# Reading an antibody interface, one mutant at a time

The starting design is an antibody Fv directed at S-adenosylmethionine tRNA ribosyltransferase from Rhodobacterales, possibly just one domain of it. Every structure and binding effect here is predicted, and none is measured.

Target sequence: MTGDAEIARVLRNLAKERGAERSFCPSEAARSLAADWRPLMPEVRRIAREIGLVATQRGQEVDPVSARGPLRLRLPPGD

Starting design: VH: EVQLVESGAEVKKPGSSVKVSCKASGGNSDFYINSWVRQAPGQGLEWMGGILPIIDEINYAQKFQGRVTITADRSTSTVYMELSGLRSEDTAVYYCARGGPGEFPQVLALWGRGTLVTVSS VL: QSVLTQPPSASGTPGQRVTISCSGSSSKIGRRSFYWYQQLPGTAPKLLIYRNNKRPSGVPDRFSGSKSGTSASLAISGLRSEDEADYYCATTNYRTMKTVFGGGTKLTVL

Co-folded model of the target and the binder:
């Protein structure tokens, strides 16, 4: 069973690798953790919020847990 | 409501070490950056280092590199700071501070009351 | 090395609006969000403003923050005697977790 630490590590590593100017989809983290990745998506979104990643849809900040549909994640901008 | 409870004041001799604890009551510290910040009498705030316990990621201010060790015990929601080679200029209040839930995971939103460490011969 | 510069002191009378400046030493600081902390005498710092201009729940709307380039400003309107405190600006590098504090501004209410 994939745990919160594994999810947090993958998310933070992806965010740091991409930098604040590039985003990634939460499914990139989920896919790296499991072949059957879709059931992980709620926890991936929850952990992304907990560790303070910025979530956007169409350039607008959203809550990664409550937002519906695809979103992008990134480190908080330098500003 | 989560509170950060620090260990009590200490008096230390030059050359010794001090280890200050910071326990989060009513909440989990794992997902937040936990920092140690000190303040010498009459002086400003000085960041010493931080830890993200969920992944054991740690960083120190250059000034304290080699003298400070920050650790976390996730089972007790407690973060520790140990400072070695104490000198009189290390006399200060040592605060723990961390992020909080919601909008504040990366911000020093919650602060302990501070631990006075006095270094005297 | 990144430095945040604040005036060492500021003053005002009850009811006035005062501002406290915070100037960053490098263009990299201009890319980061600014935070403000209030420290009442003998107490721990308290988060006053986060992400340049946002207030935590419980902070009165007479406290406001703004940012322009590498500089930030804290404004306090309707100044009250209980606002007499030290005020610190700060930035955090989210990649490294490092926080830089300004030198602090002692606000006196006359």
């Amino acid at each position: 069973m994939t745990g919160d630490a594994e999810i947090a590590r993958v998310l933070r590593n992806l965010a740091k690798e991409r930098g604040a100017e590039r985003s990634f989809c939460p499914s990139e983290a989920a896919r790296s953790l499991a072949a059957d990745w879709r059931p992980l998506m709620p926890e991936v979104r929850r952990i992304a919020r907990e560790i303070g990643l910025v979530a956007t849809q169409r350039g607008q900040e959203v809550d990664p847990v409550s937002a519906r549909g695809p979103l992008r994640l990134r480190l908080p901008p330098g500003d | 409501e989560v509170q950060l409870v620090e260990s009590g004041a200490e008096v230390k001799k030059p050359g010794s070490s001090v280890k200050v604890s910071c326990k989060a009551s009513g909440g989990n510290s794992d997902f937040y950056i936990n920092s140690w910040v000190r303040q010498a009498p009459g002086q400003g705030l000085e960041w010493m280092g931080g830890i993200l316990p969920i992944i054991d990621e740690i960083n120190y201010a250059q000034k304290f590199q080699g003298r400070v060790t920050i650790t976390a015990d996730r089972s007790t929601s407690t973060v520790y700071m140990e400072l070695s080679g104490l000198r009189s200029e290390d006399t200060a209040v040592y605060y723990c501070a961390r992020g909080g839930p919601g909008e504040f995971p990366q911000v020093l939103a919650l602060w302990g009351r501070g631990t006075l460490v006095t270094v005297s011969s | 090395q990144s430095v945040l510069t604040q005036p060492p002191s500021a003053s005002g009378t009850p009811g006035q609006r005062v501002t406290i400046s915070c100037s960053g030493s490098s263009s990299k600081i201009g890319r980061r969000s600014f935070y403000w902390y209030q420290q009442l005498p003998g107490t721990a710092p308290k988060l006053l403003i986060y992400r340049n201009n946002k207030r935590p729940s419980g902070v009165p709307d007479r406290f406001s923050g703004s940012k322009s380039g590498t500089s930030a400003s804290l404004a306090i309107s309707g100044l009250r005697s209980e606002d007499e405190a030290d005020y610190y600006c700060a930035t955090t590098n989210y990649r490294t977790m490092k926080t830089v504090f300004g030198g602090g501004t002692k606000l006196t209410v006359l």

Numbering runs sequentially along each chain. Binder residues are marked heavy or light; all others belong to the target.

The heavy chain rests on a helical surface. Heavy Phe31 (CDR-H1) lies against Asp4, Ile47, Glu50 and Ile51. In CDR-H2, heavy Ile54 and Ile55 cover the helix from Asp4 to Arg12, while heavy Glu57 forms salt bridges with Arg12 and Lys16. Light Tyr94 and Arg95 (CDR-L3) link that helix to the loop at Leu75 and Pro76, and light Arg51 (CDR-L2) pairs with Glu61. Each mutant is built on the incumbent, the best design so far, and compared with it.

## Mutant 1

Q: Is heavy Gly99Arg + heavy Gly102Ser predicted to weaken or strengthen association with the target?

A: To strengthen it, so this becomes the incumbent. Neither CDR-H3 glycine holds a lasting contact. Heavy Arg99 now hydrogen-bonds to the Glu50 backbone, and light Tyr94 gains a backbone bond to Asp79; heavy Ser102 has no partner. Arginine suits backbone carbonyls, but the two replacements are not separated here.

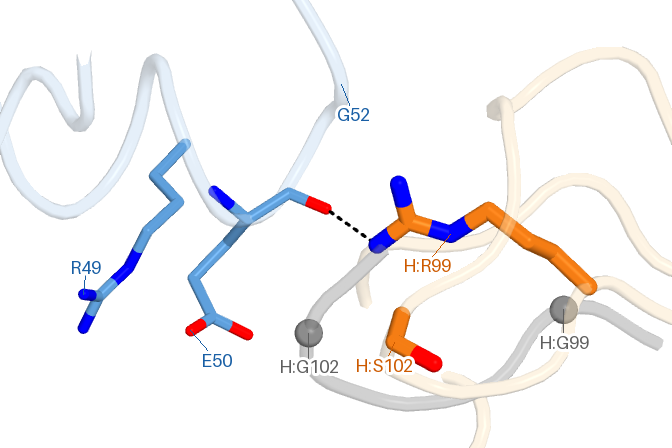
Heavy Gly99Arg + heavy Gly102Ser near Arg49, Glu50 and Gly52, with old side chains gray, new ones orange and target residues blue. These views use one predicted model apiece and draw its polar contacts as dashes; the text follows the consensus of the predictions, so the two can differ.

## Mutant 2

Q: Should heavy Pro105His + light Gly30Asn + light Thr96Ile bind more tightly or more loosely than the incumbent?

A: More tightly, by prediction, and all three carry forward. In CDR-H3, heavy His105 keeps the proline's contact with Gly52 but loses Pro76. Light Ile96 merely brushes Arg12, light Asn30 reaches nothing, and the bond to Asp79 disappears. These contacts do not explain the gain.

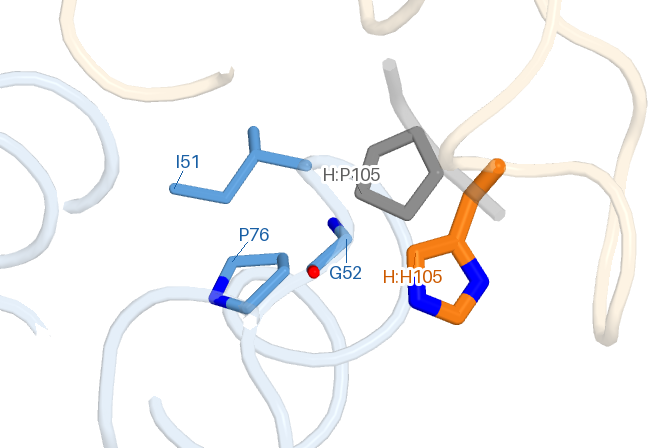
Heavy Pro105His beside Ile51, Gly52 and Pro76.

## Mutant 3

Q: Predict the effect of heavy Tyr32Arg + heavy Glu57Asp + light Arg32Pro on complex formation.

A: It is predicted to be disfavoured. Heavy Arg32 gains a salt bridge and backbone bond with Glu50. However, the shorter heavy Asp57 keeps its salt bridges without packing against Arg12, light Pro32 largely withdraws from Gly78, and CDR-H3 loses contact with Gly52 and Pro76. The lost packing may outweigh the new charge pair.

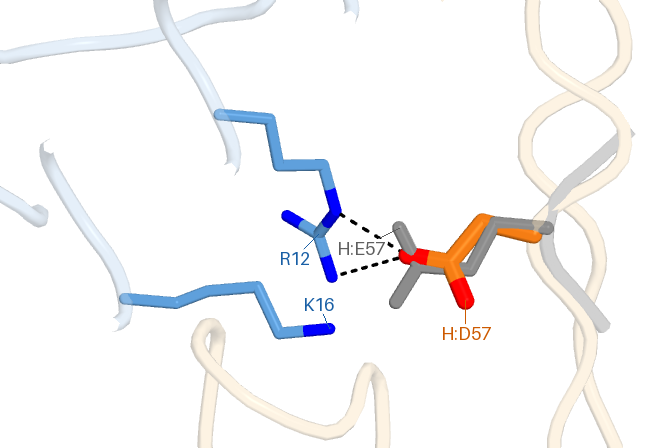
Heavy Glu57Asp with Arg12 and Lys16.

## Mutant 4

Q: Does heavy Phe31Ile + light Arg32Lys + light Tyr94Phe leave predicted binding unchanged?

A: No, it falls sharply. Heavy Ile31 retains only Glu50 from the patch the ring covers. Light Phe94, lacking a hydroxyl, loses the hydrogen bond to Ile51 and the packing on Gly52 and Leu75. New backbone bonds from light Phe94 and Lys32 apparently cannot make up for the uncovered surface.

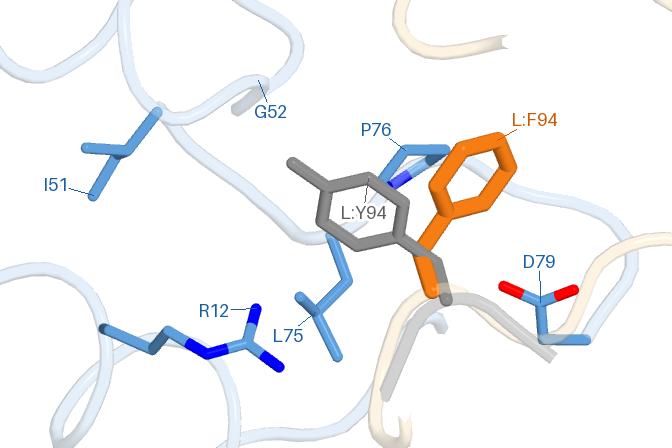
Light Tyr94Phe among Arg12, Ile51, Gly52, Leu75, Pro76 and Asp79.

## Mutant 5

Q: Is heavy Phe31Tyr + heavy Glu57Asp + light Tyr94His expected to weaken or strengthen association?

A: To weaken it greatly. Heavy Tyr31 hydrogen-bonds to Asp4 but leaves Ile47 and Ile51, suggesting that a hydroxyl fits poorly over these nonpolar residues. The smaller light His94 holds only Pro76, and heavy Asp57 again keeps just its salt bridges.

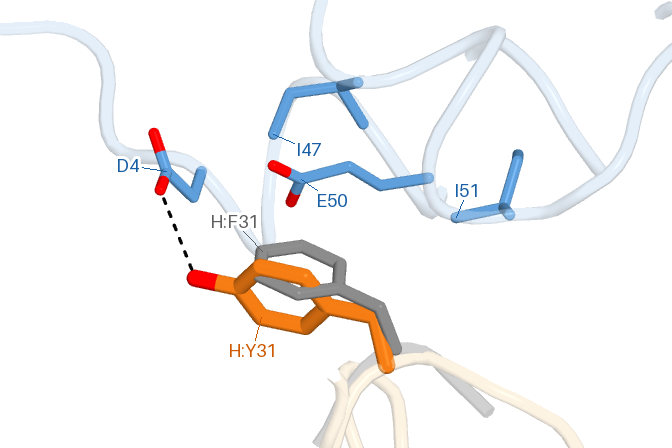
Heavy Phe31Tyr against Asp4, Ile47, Glu50 and Ile51.

## Mutant 6

Q: Would heavy Ile55Tyr + heavy His105Tyr + light Arg31Ile bind more tightly or more loosely?

A: Far more loosely in the prediction, which finds no reliable placement. Two tyrosines may crowd the sites where heavy Ile55 meets Ala8, Arg9 and Arg12 and heavy His105 meets Gly52. Isoleucine also cannot reproduce the salt bridge from light Arg31 (CDR-L1) to Glu21.

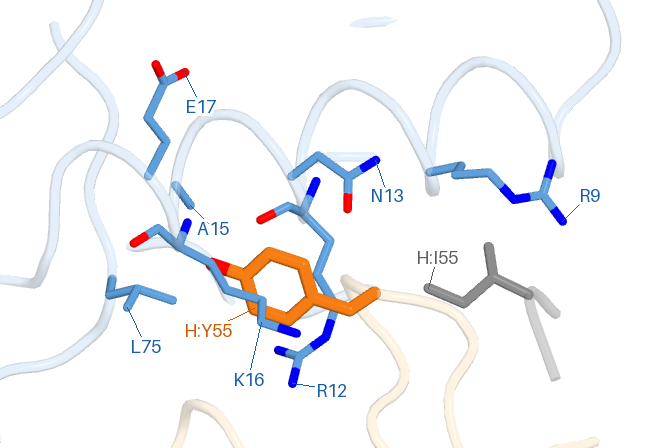
Heavy Ile55Tyr, laid onto the incumbent's pose, near Arg9, Arg12, Asn13 and Lys16.

## Mutant 7

Q: What does heavy Pro101Ser + heavy Phe104Tyr + light Lys54Leu do to complex formation?

A: It is predicted to leave it about the same, and the incumbent stays. These CDR-H3 and CDR-L2 positions make no lasting target contact before or after. Light Tyr94 loses its bond to Ile51 and its contact with Leu75, so those appear dispensable.

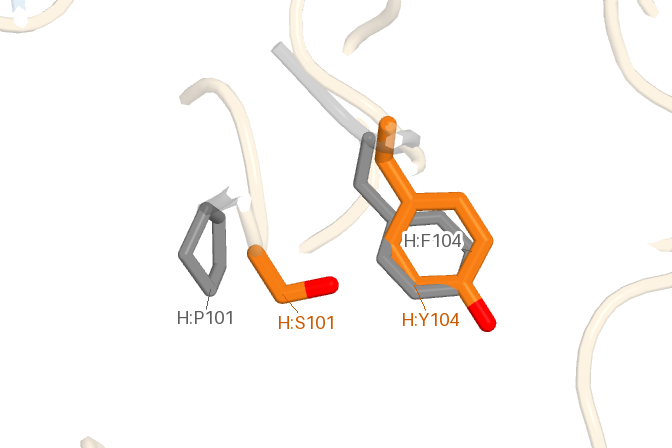
Heavy Phe104Tyr + heavy Pro101Ser, with no target residue close enough to draw.

## Mutant 8

Q: Does light Arg31His + light Arg32Phe + light Arg95Gly leave computed binding unchanged?

A: No, it goes down. Light His31 trades the Glu21 salt bridge for a backbone bond with Gly78, against which light Phe32 still lies. Light Gly95 makes backbone bonds to Arg12 and Asp79 but has no side chain to reach Lys16 and Leu75. The arginines' length and charge probably both count.

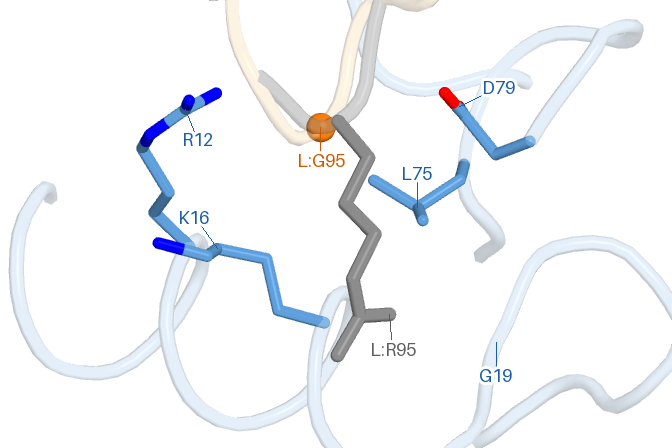
Light Arg95Gly near Arg12, Lys16, Leu75 and Asp79.

## Mutant 9

Q: Is heavy Phe31Tyr + heavy Leu52Thr + light Arg31Tyr predicted to weaken or strengthen association?

A: To weaken it severely, leaving the docking uncertain. Heavy Leu52 (CDR-H2) only grazes Arg12 in the incumbent. Likelier causes are the hydroxyl added over Ile47 and Ile51 and the loss of the positive charge facing Glu21.

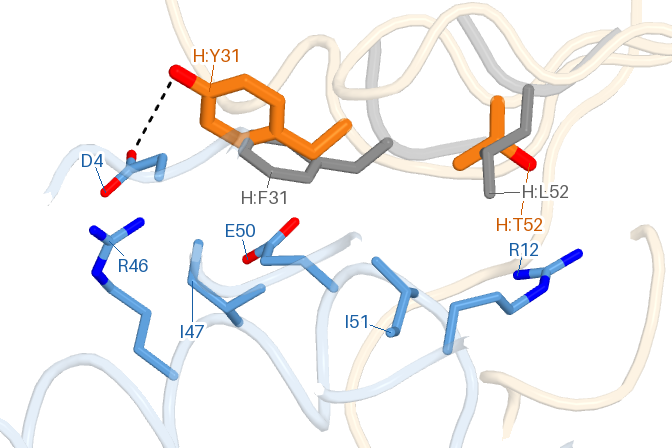
Heavy Phe31Tyr + heavy Leu52Thr near Asp4, Arg12, Ile47, Glu50 and Ile51.

## Mutant 10

Q: Should heavy Tyr32Phe + heavy Ile55Leu + light Arg95Tyr bind more tightly or more loosely?

A: Much more loosely, as modelled. Heavy Leu55 keeps the isoleucine's partners and heavy Phe32 settles against Arg49 and Glu50, but light Tyr95 loses the hydrogen bonds to Arg12 and Lys16. The binder shifts, pulling heavy Phe31 off Asp4, Ile47 and Glu50. A new salt bridge from heavy Asp30 to Arg49 does not appear to compensate.

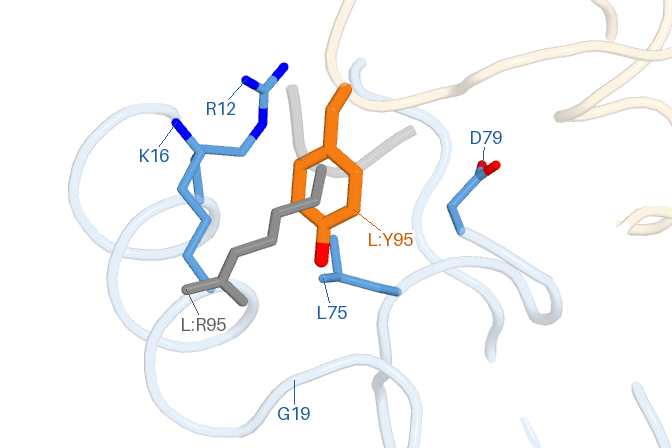
Light Arg95Tyr near Arg12, Lys16, Leu75 and Asp79.

## Mutant 11

Q: Predict the effect of heavy Ile33Leu + light Asn30Arg on complex formation.

A: It is predicted to be disfavoured. Neither position, each in its chain's first CDR, engages the target before or after. Light Asn93 stops packing against Asp79, hinting at altered loop shape, but the cause is unclear.

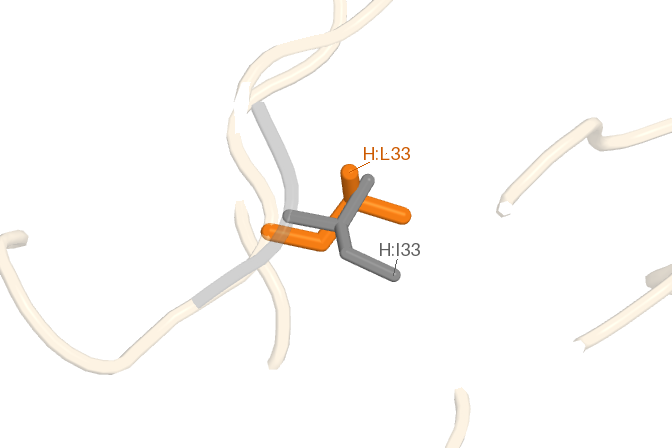
Heavy Ile33Leu, with no target residue near enough to show.

## Mutant 12

Q: Does heavy Tyr32Arg + heavy Val107Pro + light Phe34Met leave predicted binding unchanged?

A: No, it goes up, and this mutant becomes the incumbent. Heavy Arg32 only skims Glu50, like the tyrosine, and heavy Pro107 and light Met34 stay clear of the target. Yet heavy Ser102 now packs against Arg49 and hydrogen-bonds to the Arg49 and Glu50 backbone. The replacements may reposition CDR-H3, outweighing lost contacts at Arg12, Ile51 and Pro76. Heavy Tyr32Arg also appears in mutant 3, so its companions matter.

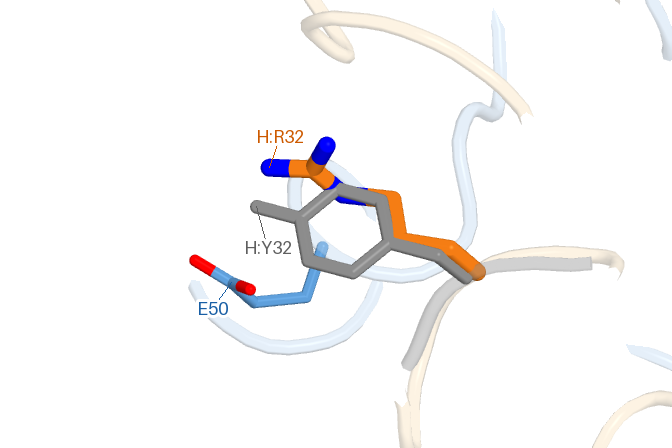
Heavy Tyr32Arg beside Glu50.

## Mutant 13

Q: Is heavy Arg32Lys + heavy Arg99Gly + light Thr92Ile expected to weaken or strengthen association?

A: Neither, so the incumbent stands. Heavy Lys32 still skims Glu50, and light Ile92 (CDR-L3) stays at the fringe of Pro77. Heavy Gly99 gives up the backbone bonds to Glu50 and Ile51, while heavy Ile54 gains contact with Asp4. Heavy Arg99 thus seems inessential in this setting.

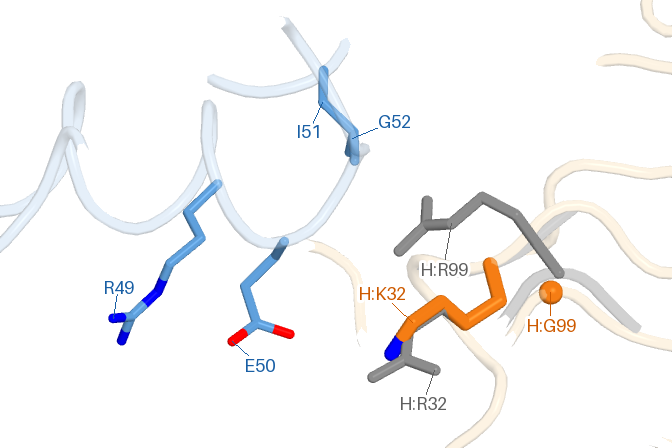
Heavy Arg99Gly + heavy Arg32Lys near Arg49, Glu50, Ile51 and Gly52.

## Mutant 14

Q: Would heavy Ile54Arg + heavy Glu57Gln + light Asn93Gln bind more tightly or more loosely?

A: Far more loosely, by prediction, with no dependable pose. Arginine brings bulk and charge to the nonpolar Ala5 and Ala8, and neutral heavy Gln57 cannot form salt bridges with Arg12 and Lys16. Lengthening light Asn93 may also spoil its hydrogen bond to Asp79.

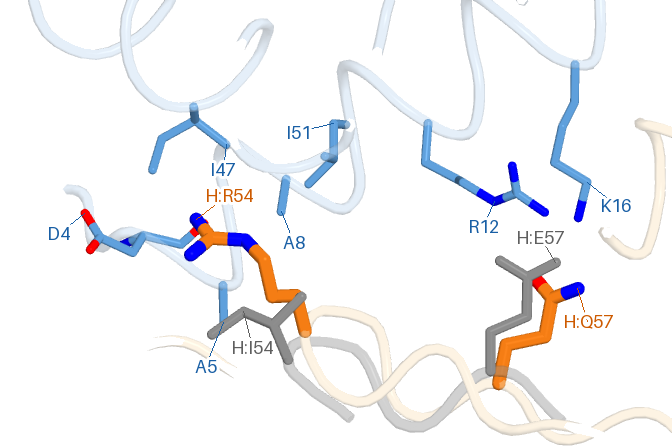
Heavy Ile54Arg + heavy Glu57Gln, laid onto the incumbent's pose, near Ala5, Ala8, Arg12 and Lys16.

## Mutant 15

Q: How does light Arg31Trp + light Arg32Tyr + light Tyr94Phe affect complex formation?

A: It is predicted to be strongly disfavoured. Light Phe94 keeps the tyrosine's contacts with Arg12 and Pro76, and light Tyr32 covers Gly78 and Asp79. Light Trp31, however, loses the Glu21 salt bridge and the backbone bond with Gly78, a plausible cost. The heavy chain also sheds contacts with Glu50 and Ile51.

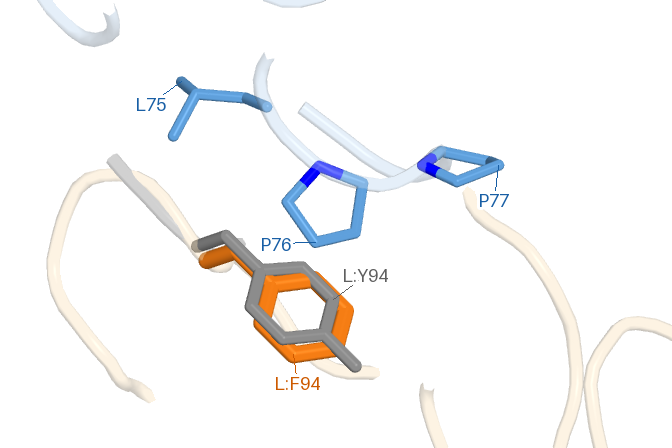
Light Tyr94Phe beside Leu75, Pro76 and Pro77.

## Mutant 16

Q: Does heavy Ile54Thr + light Arg51Asp + light Tyr94Phe leave modelled binding unchanged?

A: No, it drops steeply, and the binder cannot be placed with confidence. Light Asp51 would repel Glu61 where arginine attracts it, and threonine offers Ala5 and Ala8 less nonpolar surface. The share due to light Phe94 is unknown.

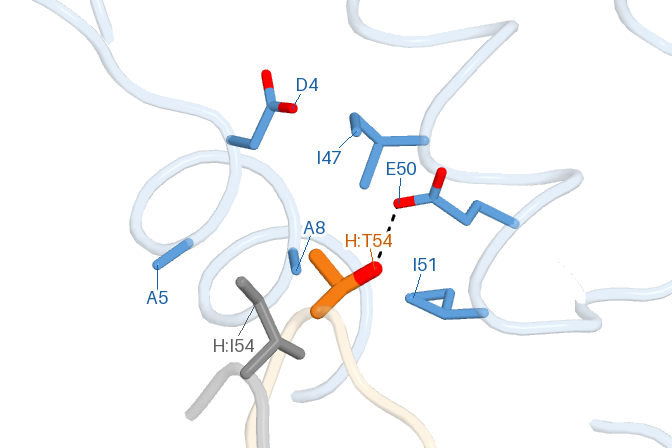
Heavy Ile54Thr near Asp4, Ala5, Ala8 and Ile47.

## Mutant 17

Q: Is light Lys28Ile + light Met97Gly predicted to weaken or strengthen association?

A: To weaken it greatly. Light Lys28 (CDR-L1) has no target partner and light Met97 (CDR-L3) only brushes Arg12, so direct contacts explain little. Glycine may loosen the loop. Contacts rearrange across the interface, with heavy Phe31 and Arg99 both letting go of Ile51.

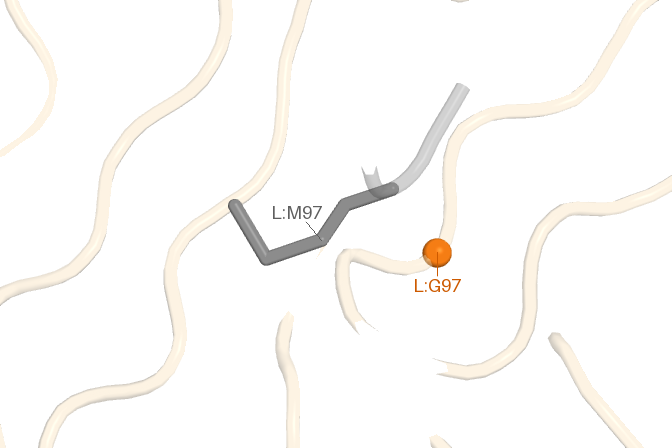
Light Met97Gly, with the old binder laid onto the new pose and no target residue close enough to draw.

## Mutant 18

Q: Should heavy Leu52Gln + light Tyr94Leu bind more tightly or more loosely?

A: Much more loosely, as computed. Heavy Gln52 bonds to the Glu50 backbone, and light Leu94 keeps Pro76 but exchanges its backbone bond to Arg12 for one with Pro77. The binder moves, stripping heavy Phe31 from Asp4, Ile47 and Glu50 and bringing heavy Arg32 near the like-charged Arg49. Both effects probably hurt.

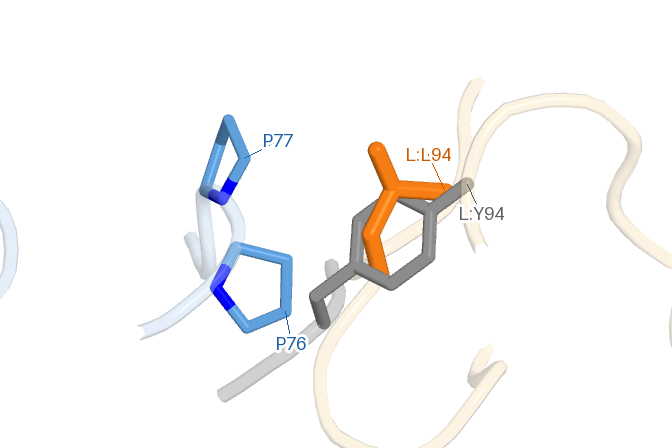
Light Tyr94Leu beside Pro76 and Pro77, with the old binder laid onto the new pose.

## The resulting design

Mutant 12 is the overall best, predicted to bind far better than the start through a confidently modelled interface. It carries heavy Tyr32Arg + Gly99Arg + Gly102Ser + Pro105His + Val107Pro and light Gly30Asn + Phe34Met + Thr96Ile.

Final design: VH: EVQLVESGAEVKKPGSSVKVSCKASGGNSDFRINSWVRQAPGQGLEWMGGILPIIDEINYAQKFQGRVTITADRSTSTVYMELSGLRSEDTAVYYCARRGPSEFHQPLALWGRGTLVTVSS VL: QSVLTQPPSASGTPGQRVTISCSGSSSKINRRSMYWYQQLPGTAPKLLIYRNNKRPSGVPDRFSGSKSGTSASLAISGLRSEDEADYYCATTNYRIMKTVFGGGTKLTVL

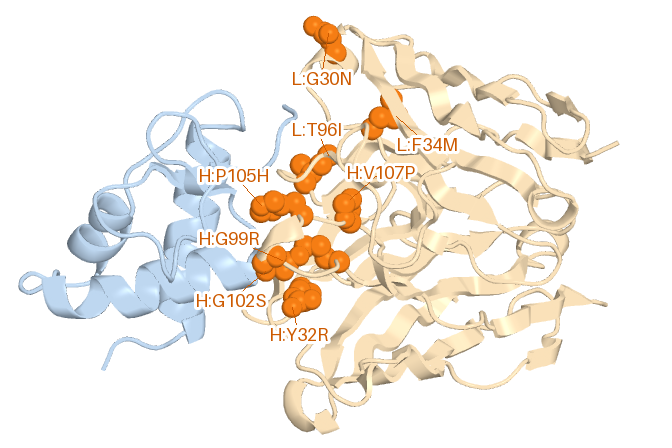
The whole final complex, with the target pale blue, the binder pale orange and side chains that differ from the start as orange spheres.

## What this target wants

Because replacements always come in groups, preferences at single positions are inferences. The predictions favour a nonpolar aromatic ring at heavy 31 over Ile47 and Ile51, and compact hydrophobic side chains at heavy 54 and 55 along the first helix. Around these, they favour complementary charges: glutamate at heavy 57 for Arg12 and Lys16, and arginines at light 31 and 51 for Glu21 and Glu61.

In CDR-L3, they favour asparagine at light 93 for Asp79, tyrosine at light 94 against Pro76, and arginine at light 95 spanning Lys16 and Leu75. Light Arg32 covers Gly78. The gains accompany CDR-H3 changes that leave polar side chains, notably heavy Ser102 and His105, bonding to the backbone from Arg49 to Gly52.

The predictions argue against adding polarity or bulk at the hydrophobic contacts, removing or reversing the paired charges, and accepting new bonds that displace heavy Phe31. Even residues with little target contact, such as light Met97, call for care, since they may hold the binding loops in shape.